Biochemist: The target is mitochondrial glutaredoxin-2, with this sequence: MGSQESLKKARTLIESEISKNKVQVFSKTYCPYCKMAKDALKAAGIDYNVMELDNRSDGSAIQDVLKEMTGARSVPRVFINGKCIGGGSETKALQVQGKLVQMVNAS

The starting minibinder is: SKSLFEQFDEDDQENIKAMYDLFVNDPKLFADLVADVKNKKFLEALAEYIKENPTEDMKENYKKVIEILKEKHPEKVDEIKEIFGFLGQ

Backbone model:
Amino acid sequence: MGSQESLKKARTLIESEISKNKVQVFSKTYCPYCKMAKDALKAAGIDYNVMELDNRSDGSAIQDVLKEMTGARSVPRVFINGKCIGGGSETKALQVQGKLVQMVNAS
Amino acid sequence: SKSLFEQFDEDDQENIKAMYDLFVNDPKLFADLVADVKNKKFLEALAEYIKENPTEDMKENYKKVIEILKEKHPEKVDEIKEIFGFLGQ
């Protein structure tokens, strides 16, 4: 049951979530940038799934795998159609540019 | 590690600082976010950070936070008063 098994489980979980949800946000409840990302998605009228990593015992392992997958450990990590679009600042910028809806629909 | 702040990783230390900035500059948003936090250790570290970095408006901001919590999240009021109540002194 080493850290490699925990990372393997976290990767499976992340891949499942980003596969089954058009928009997936990995978040922490106390993170202001996470609120920025959520507010940007809401302002664009986009439904999203959220996983609050601070409410999970495997939250740190999930962040470690997110770093390996995306280059960044920090939350928020936002995925649209399985592709990481970045964090809160990137999501807000795309919302301001009016690009979020077309990204969601571009499957 | 001695302080509660130092017990958190760098990502969560940045979140504590970001929440501190909200306490100072946007107590309405602070109240909304703090109401969702389940991690008591995080709240305690944040309260310690505010205590160690006082501002002239912190008593007034605490009162605003409590007023918002009483209206929107009454179930959280007792916990937040327990942890942050020294700010109202």

Structural biologist: All structures and outcomes here are computed predictions, with no experimental test behind them.

Biochemist: What does L29F/L33V do to the binder?

Structural biologist: It is predicted to boost binding, and this mutant becomes the parent sequence. Both helix 2 positions keep their partners: 29 lies against target Lys35, and 33 against target Pro32 and Lys35. Binder Asp12 and Asn39 gain packing with target Lys28 and Tyr30, respectively, while binder Asp11 leaves target Ser74. The new shapes may fit better, but neither swap can be credited alone.

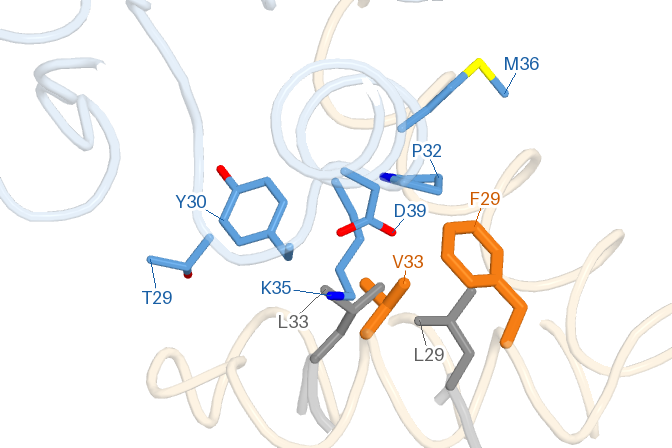
L29F/L33V near target Tyr30, Pro32 and Lys35, with old side chains gray, new ones orange and target residues blue. Dashes in these pictures mark polar contacts in a single prediction; the description keeps to bonds found in a majority of the models.

Biochemist: And V37T?

Structural biologist: It ranks better and is carried forward. This loop position rests against target Tyr30 before and after. Threonine keeps valine's branched shape and adds a hydroxyl, which may suit a partly exposed spot.

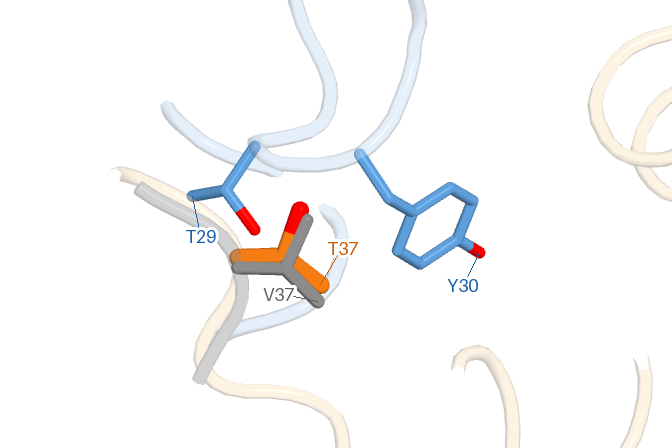
V37T beside target Thr29 and Tyr30.

Biochemist: How about A18Y/L22Y in helix 1?

Structural biologist: Predicted affinity is lower, so the parent sequence stays. Position 18 still meets target Pro32 and Tyr33, and 22 still meets that proline. The contacts don't explain the loss, though the rings may be too bulky here.

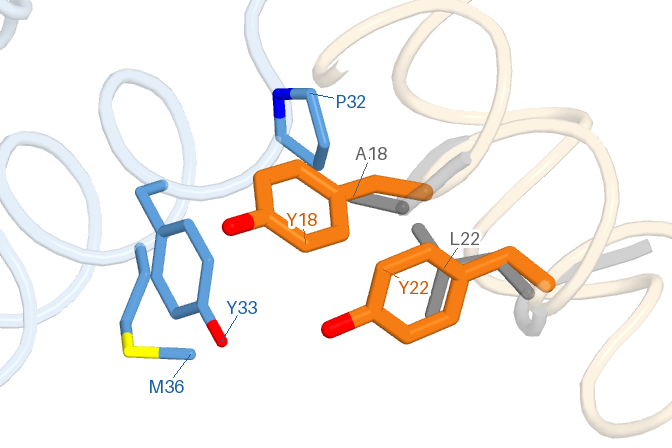
A18Y/L22Y with target Pro32, Tyr33 and Met36.

Biochemist: What happens with D12F/D32E?

Structural biologist: It comes out behind in the prediction. Binder Asp12, in helix 1, forms a salt bridge with target Lys28 and a hydrogen bond to target Tyr30; phenylalanine loses both and only grazes the tyrosine. Binder Asp11 switches its salt bridge from target Arg73 to Lys28. In helix 2, binder Asp32 brushes target Lys35, whereas glutamate sits near the like-charged target Asp39. Either swap could hurt.

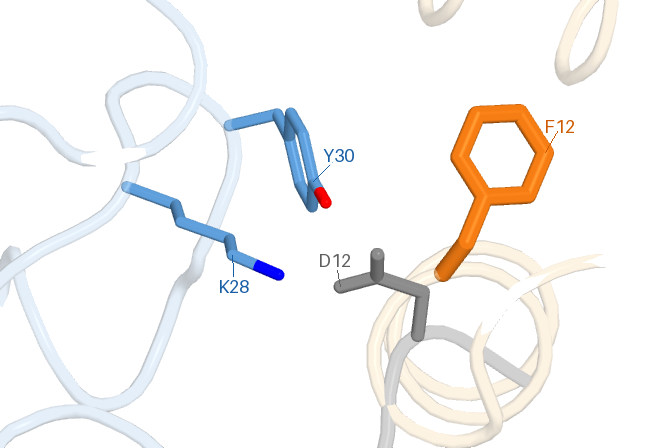
D12F beside target Lys28 and Tyr30.

Biochemist: And N15F/V33S?

Structural biologist: That mutant ranks far worse. Binder Asn15, in helix 1, touches target Tyr30 and Cys31, and phenylalanine also reaches target Pro32, Tyr33 and Val75. Binder Val33 nestles against target Tyr30, Pro32 and Lys35, while serine hardly reaches the lysine. Lost hydrophobic packing, crowding by the ring, or both may be responsible.

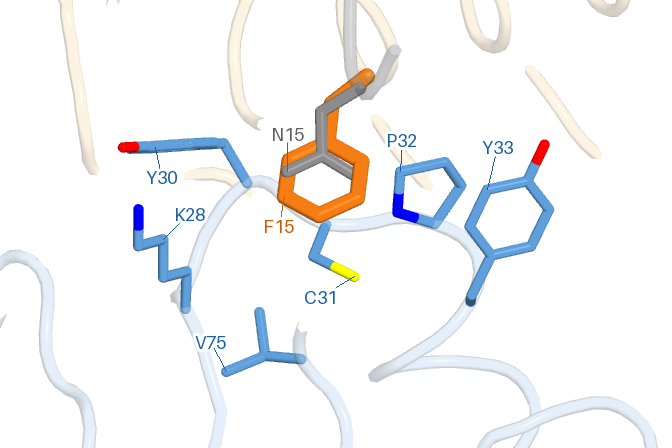
N15F among target Tyr30, Cys31, Pro32, Tyr33 and Val75.

Biochemist: How does D12L/K38R fare?

Structural biologist: It is predicted to diminish binding sharply. Leucine stays against target Tyr30 but lacks aspartate's hydrogen bond to it and its salt bridge to target Lys28. Binder Asp11 picks up that lysine, while binder Asp9 loses its bridge to target Arg73. Loop position 38 gives up only a faint touch of target Thr29, so the missing carboxylate seems the likelier cause.

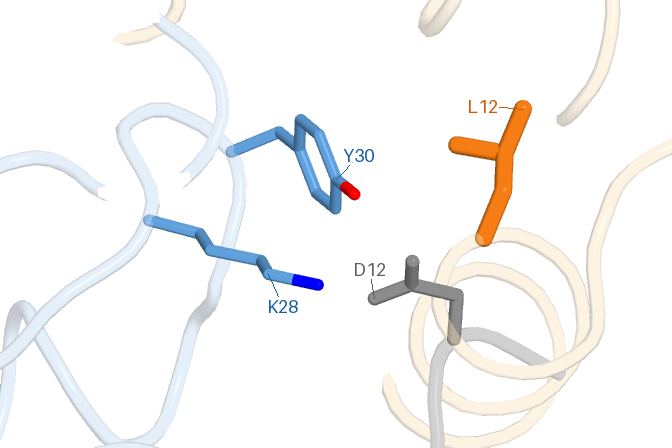
D12L with target Lys28 and Tyr30.

Biochemist: What about M19I/D36H?

Structural biologist: The modelled interface deteriorates badly. Position 19, in helix 1, stays on target Pro32. Position 36, in helix 2, goes from skimming target Thr29 and Lys35 to skimming only the threonine. Binder Asn15 also loses target Cys31, and binder Val33 loses target Lys35, suggesting that the helices sit differently.

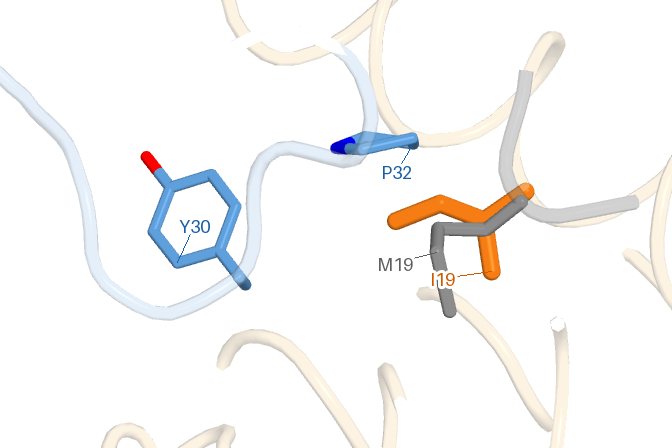
M19I near target Tyr30 and Pro32.

Biochemist: And F29M/F42M?

Structural biologist: It ranks far worse. In the parent sequence, Phe29 leans on target Lys35, and Phe42, in helix 3, on target Tyr30. The mutant cannot be placed reliably, so its contacts are unknown. Flexible methionines may be poor substitutes for rigid rings.

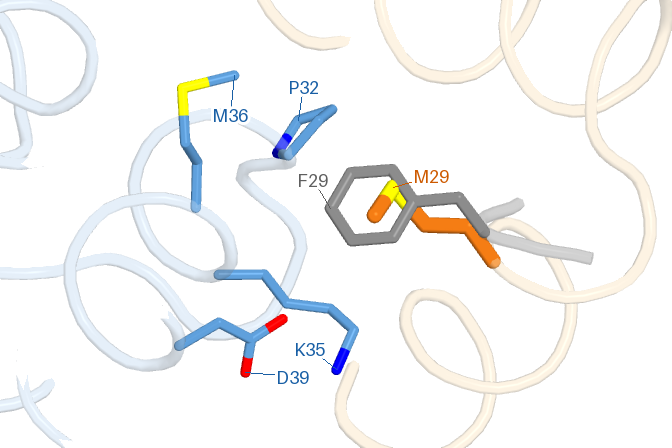
F29M with target Pro32, Lys35, Met36 and Asp39.

Biochemist: What does A18M/F42Y give?

Structural biologist: Predicted affinity is much lower. Binder Ala18 ordinarily meets target Pro32 and Tyr33, and binder Phe42 meets target Tyr30, but no trustworthy arrangement emerges for this mutant. The longer side chain or the added hydroxyl might be hard to accommodate.

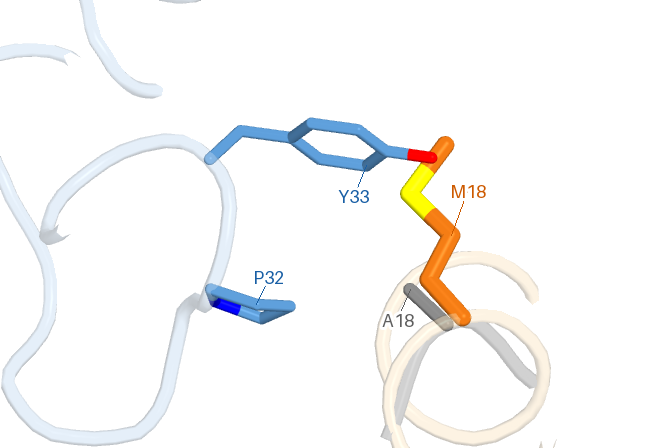
A18M laid onto the parent's pose, beside target Pro32 and Tyr33.

Biochemist: And D36W alone?

Structural biologist: It comes out far behind in the prediction. Tryptophan presses against target Thr29 and Lys35, which aspartate only skims, so extra contact is no guarantee. Losing a negative charge near the lysine, or adding bulk, may be costly; either would also fit the histidine mutant.

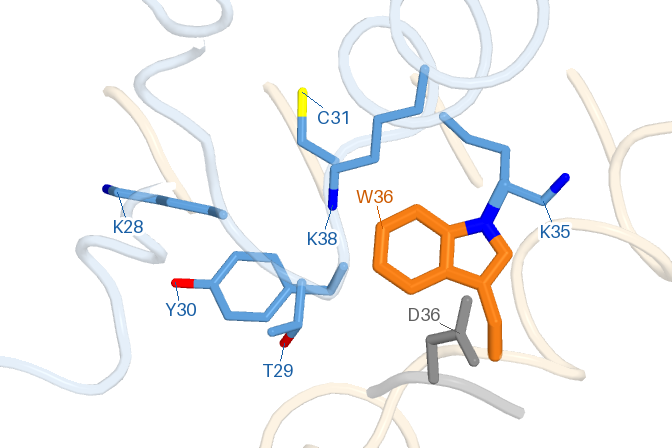
D36W near target Thr29, Tyr30 and Lys35.

Biochemist: How about D12R/K38V?

Structural biologist: It is predicted to diminish binding greatly. The mutant's placement is too uncertain to assign contacts. Binder Lys38 has little to lose at target Thr29, whereas arginine at 12 replaces the salt-bridge partner of target Lys28 with a positive charge, plausibly causing repulsion.

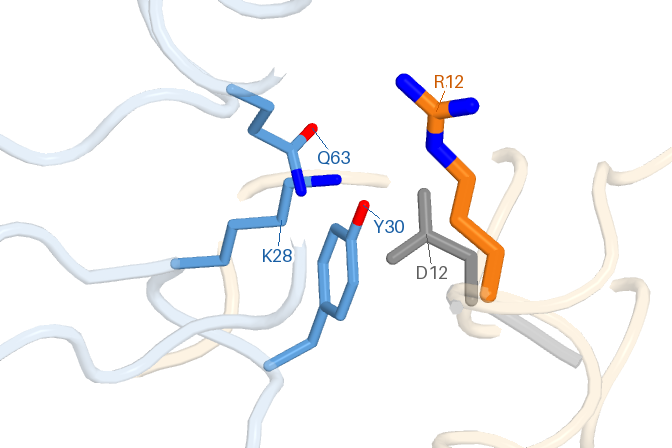
D12R laid onto the parent's pose, near target Lys28, Tyr30 and Gln63.

Biochemist: What of A18M/V33Q?

Structural biologist: It ranks worse. Methionine keeps alanine's contacts with target Pro32 and Tyr33. Glutamine keeps target Lys35 and gains a hydrogen bond to the backbone of target Thr29, but loses valine's packing against target Tyr30 and Pro32. That may be a poor trade, although the methionine could contribute.

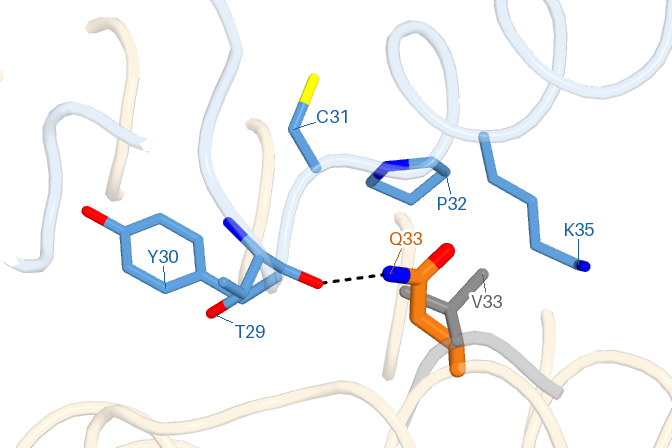
V33Q among target Thr29, Tyr30, Pro32 and Lys35.

Biochemist: And A18T/V34L?

Structural biologist: It comes out ahead in the prediction and becomes the parent sequence. Threonine retains target Pro32 but drops alanine's contact with target Tyr33. Position 34, in helix 2, has no lasting target contact either way. The contacts don't explain the gain; leucine's preference for helices might help.

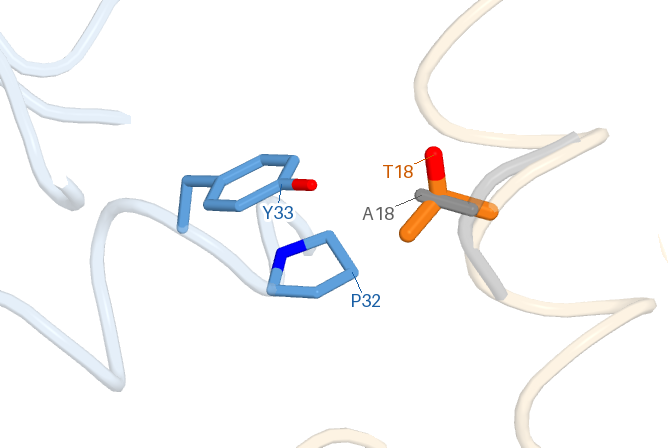
A18T beside target Pro32 and Tyr33.

Biochemist: What happens with N15I/D36E?

Structural biologist: The modelled interface improves, and both swaps are kept. Like asparagine, isoleucine lies against target Tyr30 and Cys31, and its nonpolar surface may suit them better. In the preceding parent, Asp36 forms a salt bridge with target Lys35; glutamate keeps the charge but only brushes that lysine and target Thr29. Binder Asp32 settles against the lysine, and binder Asp11 loses contact with target Ser74. The swaps' contributions cannot be separated.

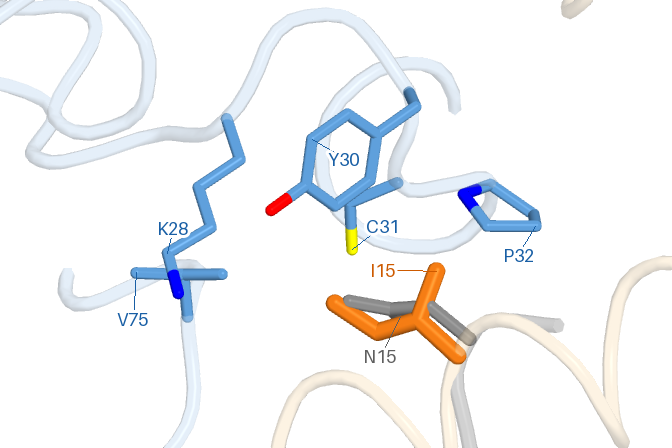
N15I near target Tyr30, Cys31 and Pro32.

Biochemist: And D32E by itself?

Structural biologist: It ranks about the same and is not kept. Either acid rests against target Lys35. This suggests that D12F drives the loss in D12F/D32E, though the parent sequence differs.

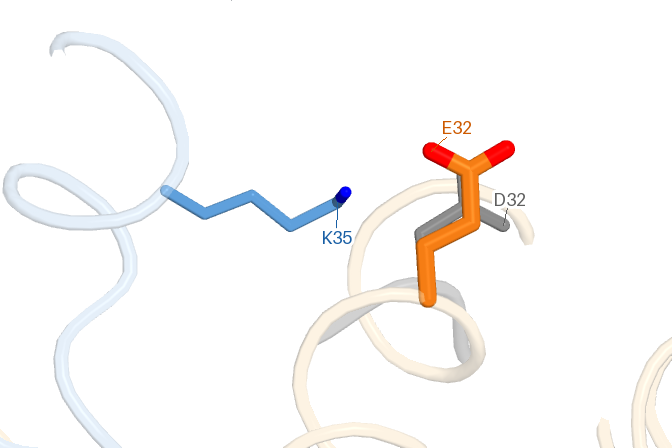
D32E beside target Lys35.

Biochemist: What about E52N?

Structural biologist: Predicted affinity is essentially unchanged, so the parent sequence stays. Neither side chain at this helix 3 position consistently reaches the target.

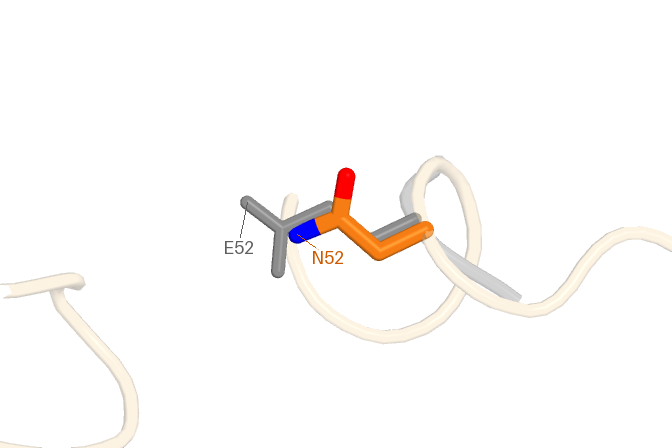
E52N, with no target residue close enough to draw.

Biochemist: Which design is best overall?

Structural biologist: The one carrying N15I/A18T/L29F/L33V/V34L/D36E/V37T, which ranks far better than the start and has a confidently predicted interface: SKSLFEQFDEDDQEIIKTMYDLFVNDPKFFADVLAETKNKKFLEALAEYIKENPTEDMKENYKKVIEILKEKHPEKVDEIKEIFGFLGQ

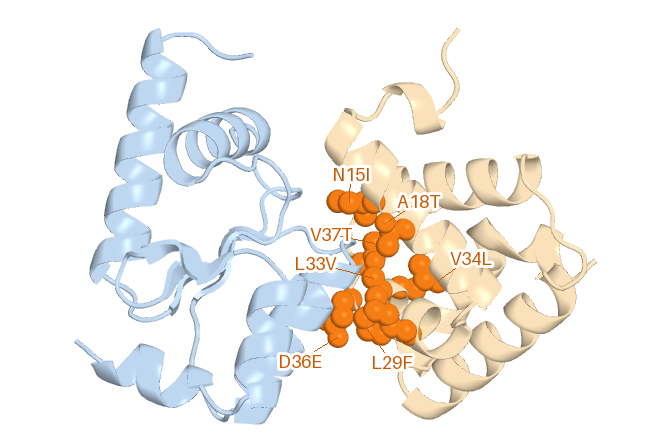
The final complex, with the target pale blue, the binder pale orange and side chains that differ from the start as orange spheres.

Biochemist: So what does this target want from a binder?

Structural biologist: The predictions favor acidic anchors beside snug, mostly nonpolar packing. Binder Asp9 and Asp11 pair with target Arg73, and binder Asp12 engages target Lys28 and Tyr30. That tyrosine is surrounded by binder Ile15, Val33, Thr37, Asn39 and Phe42, while target Pro32 is covered by binder Thr18, Met19, Leu22, Phe29 and Val33.

On the binder, they favor branched side chains at 15, 33 and 37, a small one at 18, phenylalanines at 29 and 42, and acids at 32 and 36 near target Lys35. They disfavor removing the acid at 12, polar residues at 33, and bulky ones at 18 or 36. Most of these preferences are inferred from paired swaps; only the gain from V37T and the loss from D36W trace to a single swap.